Designing a minibinder against a bacterial (2Fe-2S)-binding protein

The target is a bacterial (2Fe-2S)-binding protein, or possibly one domain of it.

Target sequence: MRIKLTLNSKQQELDLNGNETLLEVIRDHLKLTGTKSSCDEAECGSCTVIINGRSALSCITMACDCDGASVETIEGLSSGDELHPIQQAFLDKGAVQCGFCTPGMIMSSKALLDNNPKPSHEEIKRSLDGNLCRCACYQKIFEAVDTAAKKMA

Its site combines a nonpolar patch around Leu57, Ile60 and Met62 with several acidic groups: Asp40, Glu41 and Glu43 in one loop, the pair Asp65 and Asp67, and Asp129. A 94-residue minibinder faces this surface, mainly through helices 2 and 4.

Starting binder: SPALAKYREVFKDPPEAMQVFEMIDMMRTTFEFMVQRRKEKGKDPKKVKQLEKLIKRLDRLVKELAKGPDSPKVIEEVRRRLRAIFREAKRILA

Computed backbone of the complex, before any changes:
Amino acid sequence: MRIKLTLNSKQQELDLNGNETLLEVIRDHLKLTGTKSSCDEAECGSCTVIINGRSALSCITMACDCDGASVETIEGLSSGDELHPIQQAFLDKGAVQCGFCTPGMIMSSKALLDNNPKPSHEEIKRSLDGNLCRCACYQKIFEAVDTAAKKMA
Amino acid sequence: SPALAKYREVFKDPPEAMQVFEMIDMMRTTFEFMVQRRKEKGKDPKKVKQLEKLIKRLDRLVKELAKGPDSPKVIEEVRRRLRAIFREAKRILA
């Protein structure tokens, strides 16, 4: 089947077998490897992307259901050499260690800030509770999101 | 710094139950997206009904976890059932 989706503000046409996950399409068909999969059991949130402005688990989202949808991945946040304020805040606060959870954390944060530009500290915490990080301290991640929110507001 | 101390107080590592609550919510949201998209296109009404049953199971998991959010046994059982729902969704959608 043929689908059309907007990926990182660019229209993509894809020929699918019909049972591909969105994660498979992003990584294997489109070669955008920034979106990760750690658990493949819905435990870690590393596969988080934004679909129509809301965070979603790309590892269980069928690509065929994204026909006509807008999808954002980590690759879409930077432009050339310029990082998104969220990405820059993660670096500045040292919220990145192994980097495996980082794309999912950043995408969850982007979804939050797109819909709530002045979040409370509790709202920040709740938006990231579904993203498991074994390597980085959650405190540094939360500080990064709070910093990014203030710079973007 | 005083600012760092404030963040440490507010942004402690999330309790395991909160991580599970939020994963259930993300999975629920993902299933709702696929249900809505298929309904809009009149596609796969049988799969839509199956996914809607999984959404109801997720709602029950939230209630069960809320009864014992500090109980490692309750948390582990809810995680086991959440994984079963995820695997069932993969079978439905395959």
């Amino acid at each position: 089947m043929r689908i059309k989706l907007t990926l990182n503000s660019k229209q993509q046409e894809l020929d699918l077998n019909g049972n591909e996950t969105l994660l498979e399409v992003i990584r294997d068909h489109l070669k955008l490897t920034g979106t990760k999969s750690s658990c493949d059991e819905a435990e870690c949130g590393s596969c988080t992307v934004i679909i129509n402005g809301r965070s979603a688990l790309s590892c269980i989202t069928m690509a065929c259901d994204c026909d006509g949808a807008s999808v954002e991945t980590i690759e879409g946040l930077s432009s050339g050499d310029e990082l998104h304020p969220i990405q820059q805040a993660f670096l500045d606060k040292g919220a990145v260690q192994c980097g495996f959870c980082t794309p999912g954390m950043i995408m969850s944060s982007k979804a939050l800030l797109d819909n709530n530009p002045k979040p409370s500290h509790e709202e920040i915490k709740r938006s990231l509770d579904g993203n498991l990080c074994r390597c980085a301290c959650y405190q540094k991640i939360f500080e990064a999101v709070d910093t990014a929110a203030k710079k973007m507001a | 710094s005083p600012a760092l101390a404030k963040y440490r107080e507010v942004f402690k590592d999330p309790p395991e139950a909160m991580q599970v609550f939020e994963m259930i919510d993300m999975m629920r949201t993902t299933f709702e997206f696929m249900v809505q998209r298929r309904k809009e296109k009149g596609k796969d009404p049988k799969k839509v009904k199956q996914l809607e049953k999984l959404i109801k199971r997720l709602d029950r998991l939230v209630k069960e976890l809320a009864k014992g959010p500090d109980s490692p046994k309750v948390i582990e059982e809810v995680r086991r059932r959440l994984r079963a729902i995820f695997r069932e969704a993969k079978r439905i959608l395959a």

All structures and binding outcomes here are computed predictions, not measurements. Each design mutates the working design, meaning the best binder so far, and is compared with it.

1. Due to alanine in place of Arg83, arginine in place of Phe86 and glutamine in place of Lys90, the predicted interaction is severely undermined. In the starting binder, Arg83 and Lys90 form salt bridges with the target's acidic loop, while Phe86 lies against that loop and target Ile60. The mutant cannot be placed reliably, but losing both charge pairing and aromatic packing on helix 4 is a plausible cause.

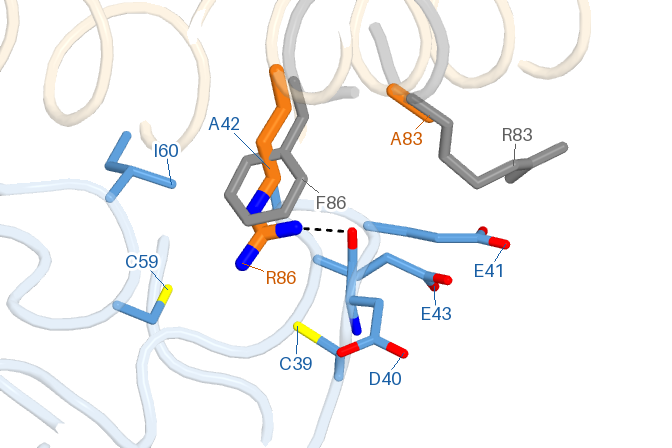
Arginine in place of Phe86 and alanine in place of Arg83 near target Glu41, Glu43 and Ile60, with old side chains gray, new ones orange and target residues blue. The close-ups each come from a single predicted structure, whose polar contacts are dashed; a bond that most other predictions lack is treated as absent in the text.

2. The computed binding call for leucine in place of Arg8, phenylalanine in place of Thr30 and histidine in place of Ala94 is a large loss. Thr30 ordinarily hydrogen-bonds to the backbone of target Leu57 and fits against target Ile60 and Thr61. A ring may be too bulky there, though no dependable complex emerges to show it.

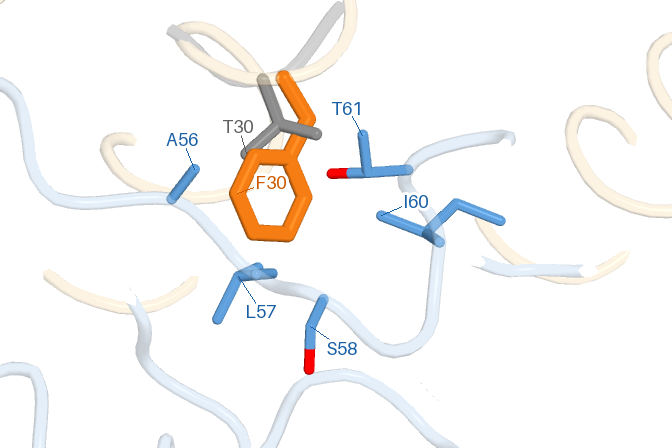
Phenylalanine in place of Thr30, overlaid on the earlier pose, near target Leu57, Ile60 and Thr61.

3. Checked in silico, tyrosine in place of Leu4 with leucine in place of Phe86 looks like a downgrade. Leu86 keeps the ring's contacts with target Glu41 and Ile60 but misses target Asp40, Ala42 and Cys59. The binder also shifts, losing hydrogen bonds to target Tyr138 and Leu57.

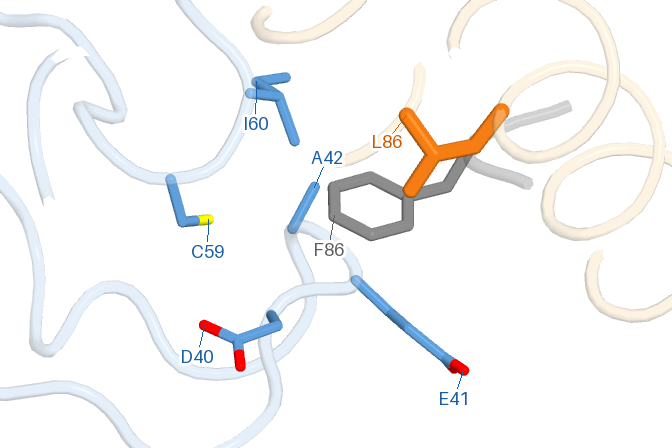
Leucine in place of Phe86, near target Glu41 and Ile60.

4. For predicted binding, arginine in place of Tyr7, aspartate in place of Glu22 and histidine in place of Met26 are inconsequential together. Although the binder shifts, Asp22 still holds a negative charge beside target Asp129, and His26 still meets target Leu57. The mutations are not kept.

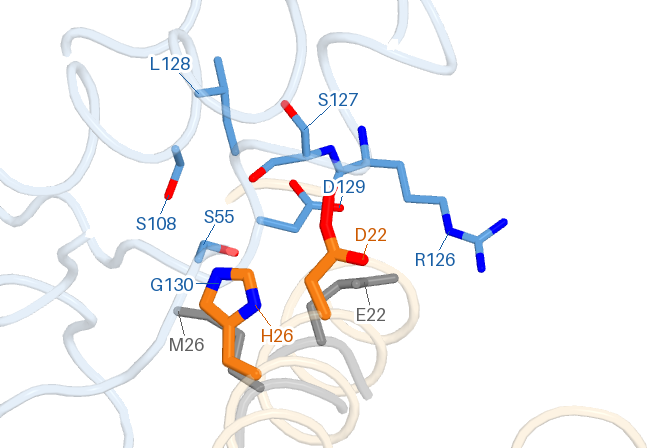
Histidine in place of Met26 and aspartate in place of Glu22, with target Ser55 and Asp129.

5. For this binder, tyrosine in place of Met18 with valine in place of Phe33 is predicted to hinder binding. Tyr18 keeps methionine's partners. Phe33, however, spans target Ile51, Thr61, Asp65 and Cys66, of which valine reaches only Ile51, suggesting that this surface needs a broad side chain.

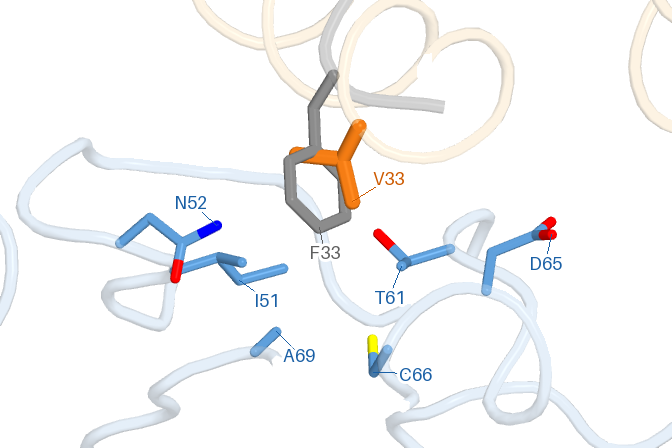
Valine in place of Phe33, near target Ile51, Thr61 and Cys66.

6. Due to leucine in place of Tyr7 and tyrosine in place of Met27, the modelled interaction is weakened. Tyr27 gains a backbone hydrogen bond to target Ala42 and rests on target Ala42 and Leu57, but binder Met23 loses both partners and binder Arg83 loses a salt bridge. The ring seems to make contacts at its neighbors' expense.

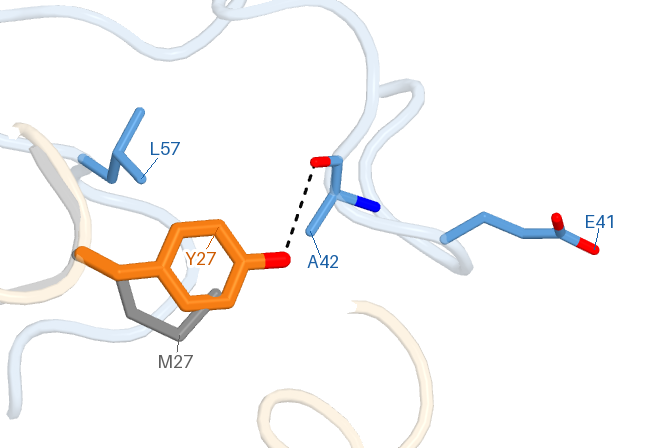
Tyrosine in place of Met27, near target Ala42 and Leu57.

7. The predicted binding call for arginine in place of Met18 and aspartate in place of Phe86 is a heavy loss. No trustworthy bound arrangement results. Aspartate probably both removes packing and repels target Asp40 and Glu41, although Arg18 may contribute.

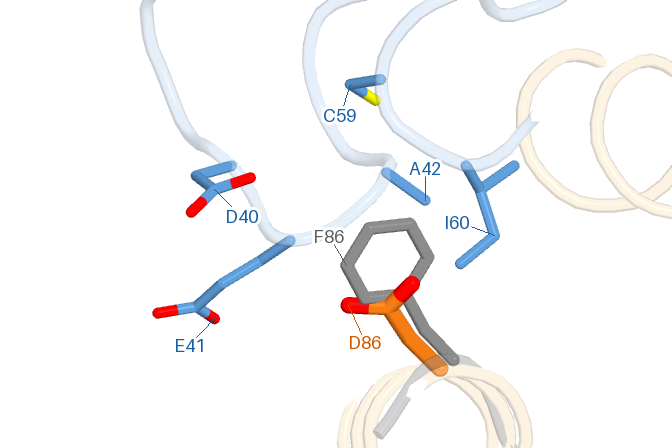
Aspartate in place of Phe86, overlaid on the earlier pose, near target Asp40 and Glu41.

8. Checked computationally, isoleucine in place of Phe11 with lysine in place of Phe86 looks like a step down. Position 11 makes no lasting contact either way. Lys86 touches target Ala42 and Ile60 but forms no salt bridge, so nearby acids do not guarantee a positive charge a partner.

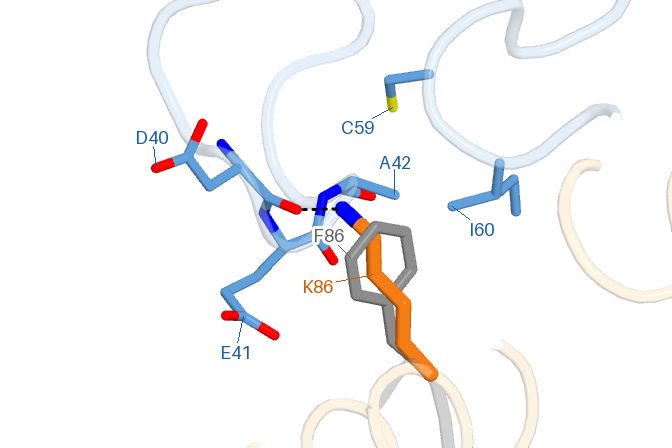
Lysine in place of Phe86, near target Ala42 and Ile60.

9. For binding to the target, threonine in place of Glu22 with serine in place of Phe31 is predicted to be harmful. Thr22 removes a like charge beside target Asp129, but the small, polar Ser31 gives up contact with target Ile60. The lost packing may outweigh any electrostatic relief.

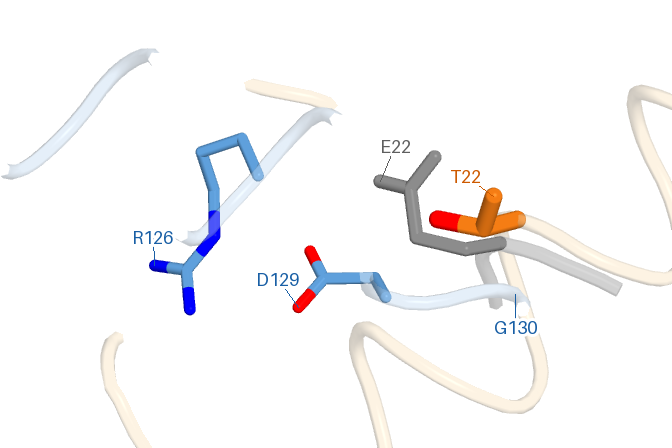
Threonine in place of Glu22, near target Asp129 and Gly130.

10. For this binder, lysine in place of Leu4 with proline in place of Leu82 is computed to be binding-neutral. Both leucines only graze the target and neither replacement engages it, so little interface is at stake, even though proline generally strains a helix. The starting binder remains the working design.

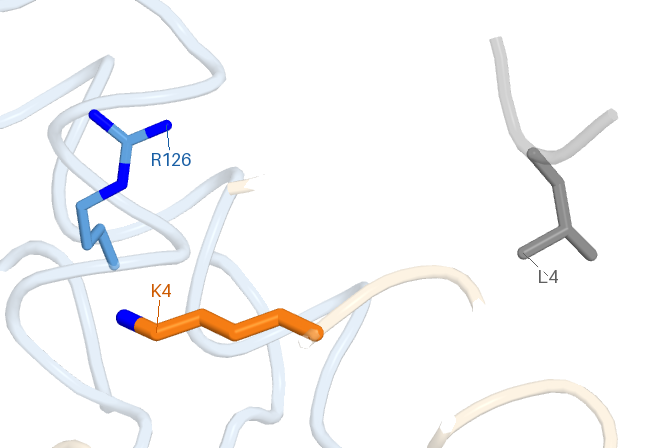
Lysine in place of Leu4 near target Arg126, with the old binder overlaid on the new pose.

11. Due to arginine in place of both Lys43 and Leu82, the predicted interaction is reinforced. The old residues make little or no contact. Now Arg43 pairs with target Asp65, while Arg82 pairs with target Glu43 and hydrogen-bonds to the backbone of target Glu41 and Ala42. Arginine's reach and charge appear to suit these acidic patches, although binder Arg83 lets go of target Glu41. Both mutations enter the working design.

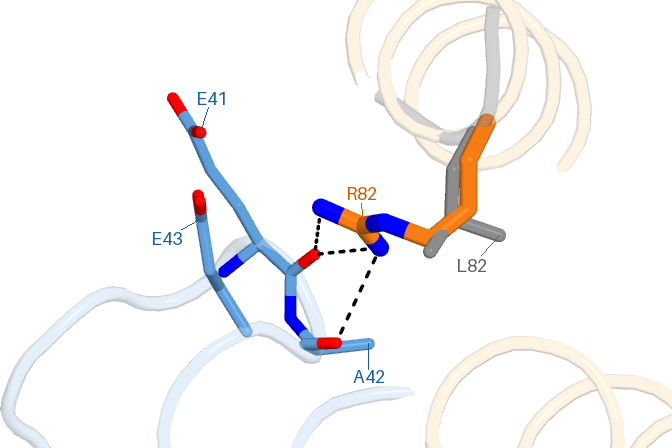
Arginine in place of Leu82, near target Glu41, Ala42 and Glu43.

12. The computed binding call for glutamine in place of Arg37 and leucine in place of Arg82 is no change. Gln37 preserves the backbone hydrogen bonds to target Asp65 and Asp67. Leu82 surrenders arginine's polar contacts, while binder Thr30 regains a hydrogen bond to target Leu57. Arg82 may therefore be dispensable, but the working design retains both arginines.

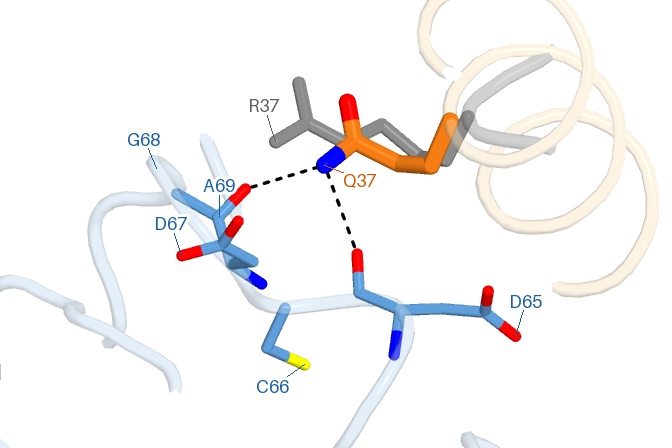
Glutamine in place of Arg37, near target Asp65 and Asp67.

13. Checked in silico, isoleucine in place of Glu9, glutamate in place of Lys41 and leucine in place of Lys90 look like a major downgrade. The lysines' salt bridges to target Asp67 and Asp40 disappear, and binder Glu41 now faces target Asp67 with a like charge. Poorer charge matching is the likely cause.

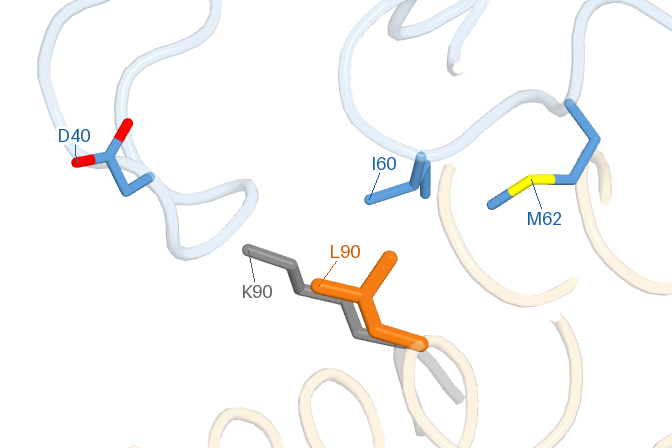
Leucine in place of Lys90, near target Asp40 and Ile60.

14. For predicted binding, arginine in place of Gln19 with leucine in place of Phe86 is beneficial, and both are carried forward. Arg19 settles against target Leu132, which glutamine only brushes. Leu86 again covers less than the ring, and binder Lys90 loses its salt bridge, so the contacts do not readily explain the gain. Compare design 3, where the same leucine accompanies a loss in a different background.

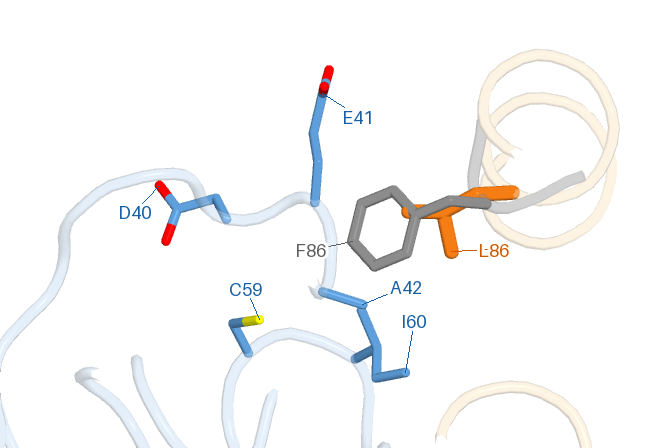
Leucine in place of Phe86, with target Asp40, Glu41 and Ile60.

15. For this binder, proline in place of Ala3, threonine in place of Glu22 and phenylalanine in place of Met23 are expected to help binding. At this stage Met23 touches only target Glu43, whereas Phe23 also reaches target Ala42, Cys44, Leu57 and Gly130. Thr22 meets target Asp129 without a negative charge, and Pro3 has no stable contact. Broader packing and reduced repulsion may both contribute. All three join the working design.

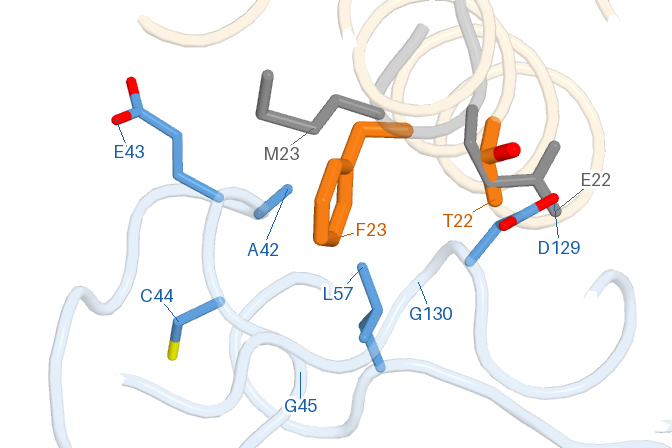
Phenylalanine in place of Met23 and threonine in place of Glu22, near target Ala42, Leu57 and Asp129.

16. With glutamine in place of Arg8 and serine in place of Arg37, the modelled interaction is undisturbed. Neither residue at position 8 holds the target. Ser37 keeps the backbone hydrogen bond to target Asp65 but not to Asp67, suggesting that a small donor suffices. Neither mutation is adopted.

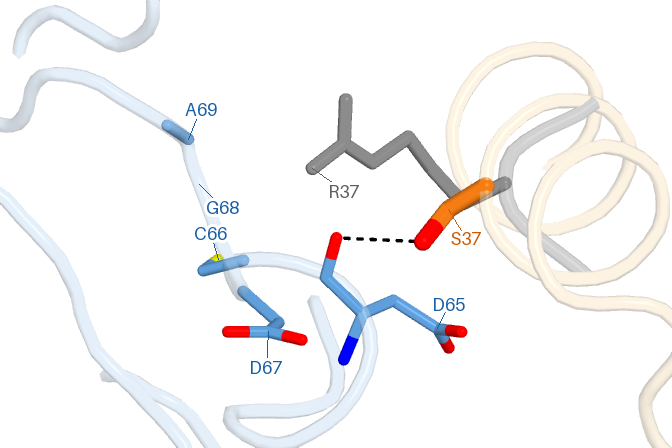
Serine in place of Arg37, near target Asp65 and Asp67.

17. The predicted binding call for aspartate in place of Arg8, leucine in place of Phe33 and tyrosine in place of Leu86 is a large loss. Asp8 and Tyr86 add hydrogen bonds to target Gln139 and the Cys59 backbone, respectively. Yet the binder shifts, and Leu33 retains only target Asp65. As in design 5, losing the ring at 33 is a plausible cause, though not an isolated one.

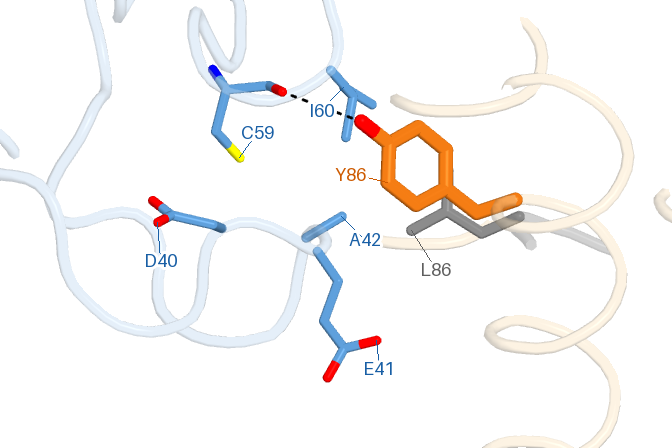
Tyrosine in place of Leu86, near target Glu41, Cys59 and Ile60.

18. Checked computationally, glutamine in place of both Arg19 and Met34 looks like a wash. Gln19 still rests on target Leu132, so that contact seems not to need a charge. Gln34 keeps methionine's packing against target Met62 and Asp65 and adds a hydrogen bond to the former's backbone, without evident benefit. The working design stands.

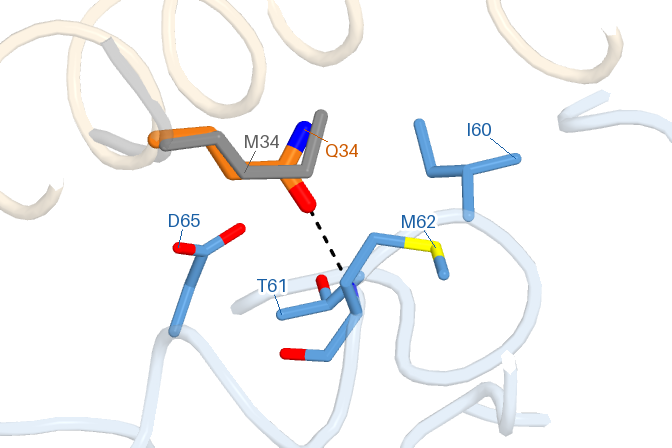
Glutamine in place of Met34, near target Met62 and Asp65.

The best overall is design 15, predicted to bind far better than the start. It carries the new residues Pro3, Arg19, Thr22, Phe23, Arg43, Arg82 and Leu86.

Final binder: SPPLAKYREVFKDPPEAMRVFTFIDMMRTTFEFMVQRRKEKGRDPKKVKQLEKLIKRLDRLVKELAKGPDSPKVIEEVRRRRRAILREAKRILA

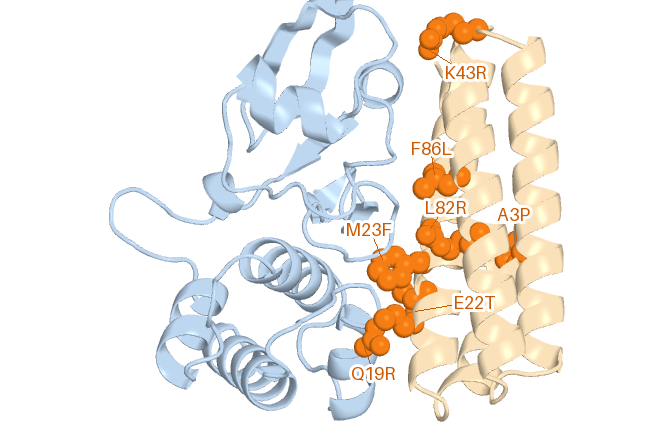
The final complex, with the target pale blue, the binder pale orange and side chains that differ from the start as orange spheres.

Because the mutations come in groups, preferences at single positions are inferences. The predictions favor a largely nonpolar face on binder helix 2: broad rings at 23 and 33, methionines at 26 and 27 against target Leu57 and Ile60, a compact Thr30, and Phe31 left in place. Binder position 22 is uncharged beside target Asp129, 37 accepts several hydrogen-bond donors, and 34 accepts methionine or glutamine. On helix 4, position 86 suits leucine or phenylalanine, depending on context.

Around this core, the predictions favor positive side chains: binder positions 38, 41 and 43 toward target Asp65 and Asp67, and binder 83, 90 and perhaps 82 toward the target's acidic loop. They disfavor removing several of these charges together, adding acids opposite acids, charging position 86, shrinking position 33, or crowding positions 27 and 30 with rings.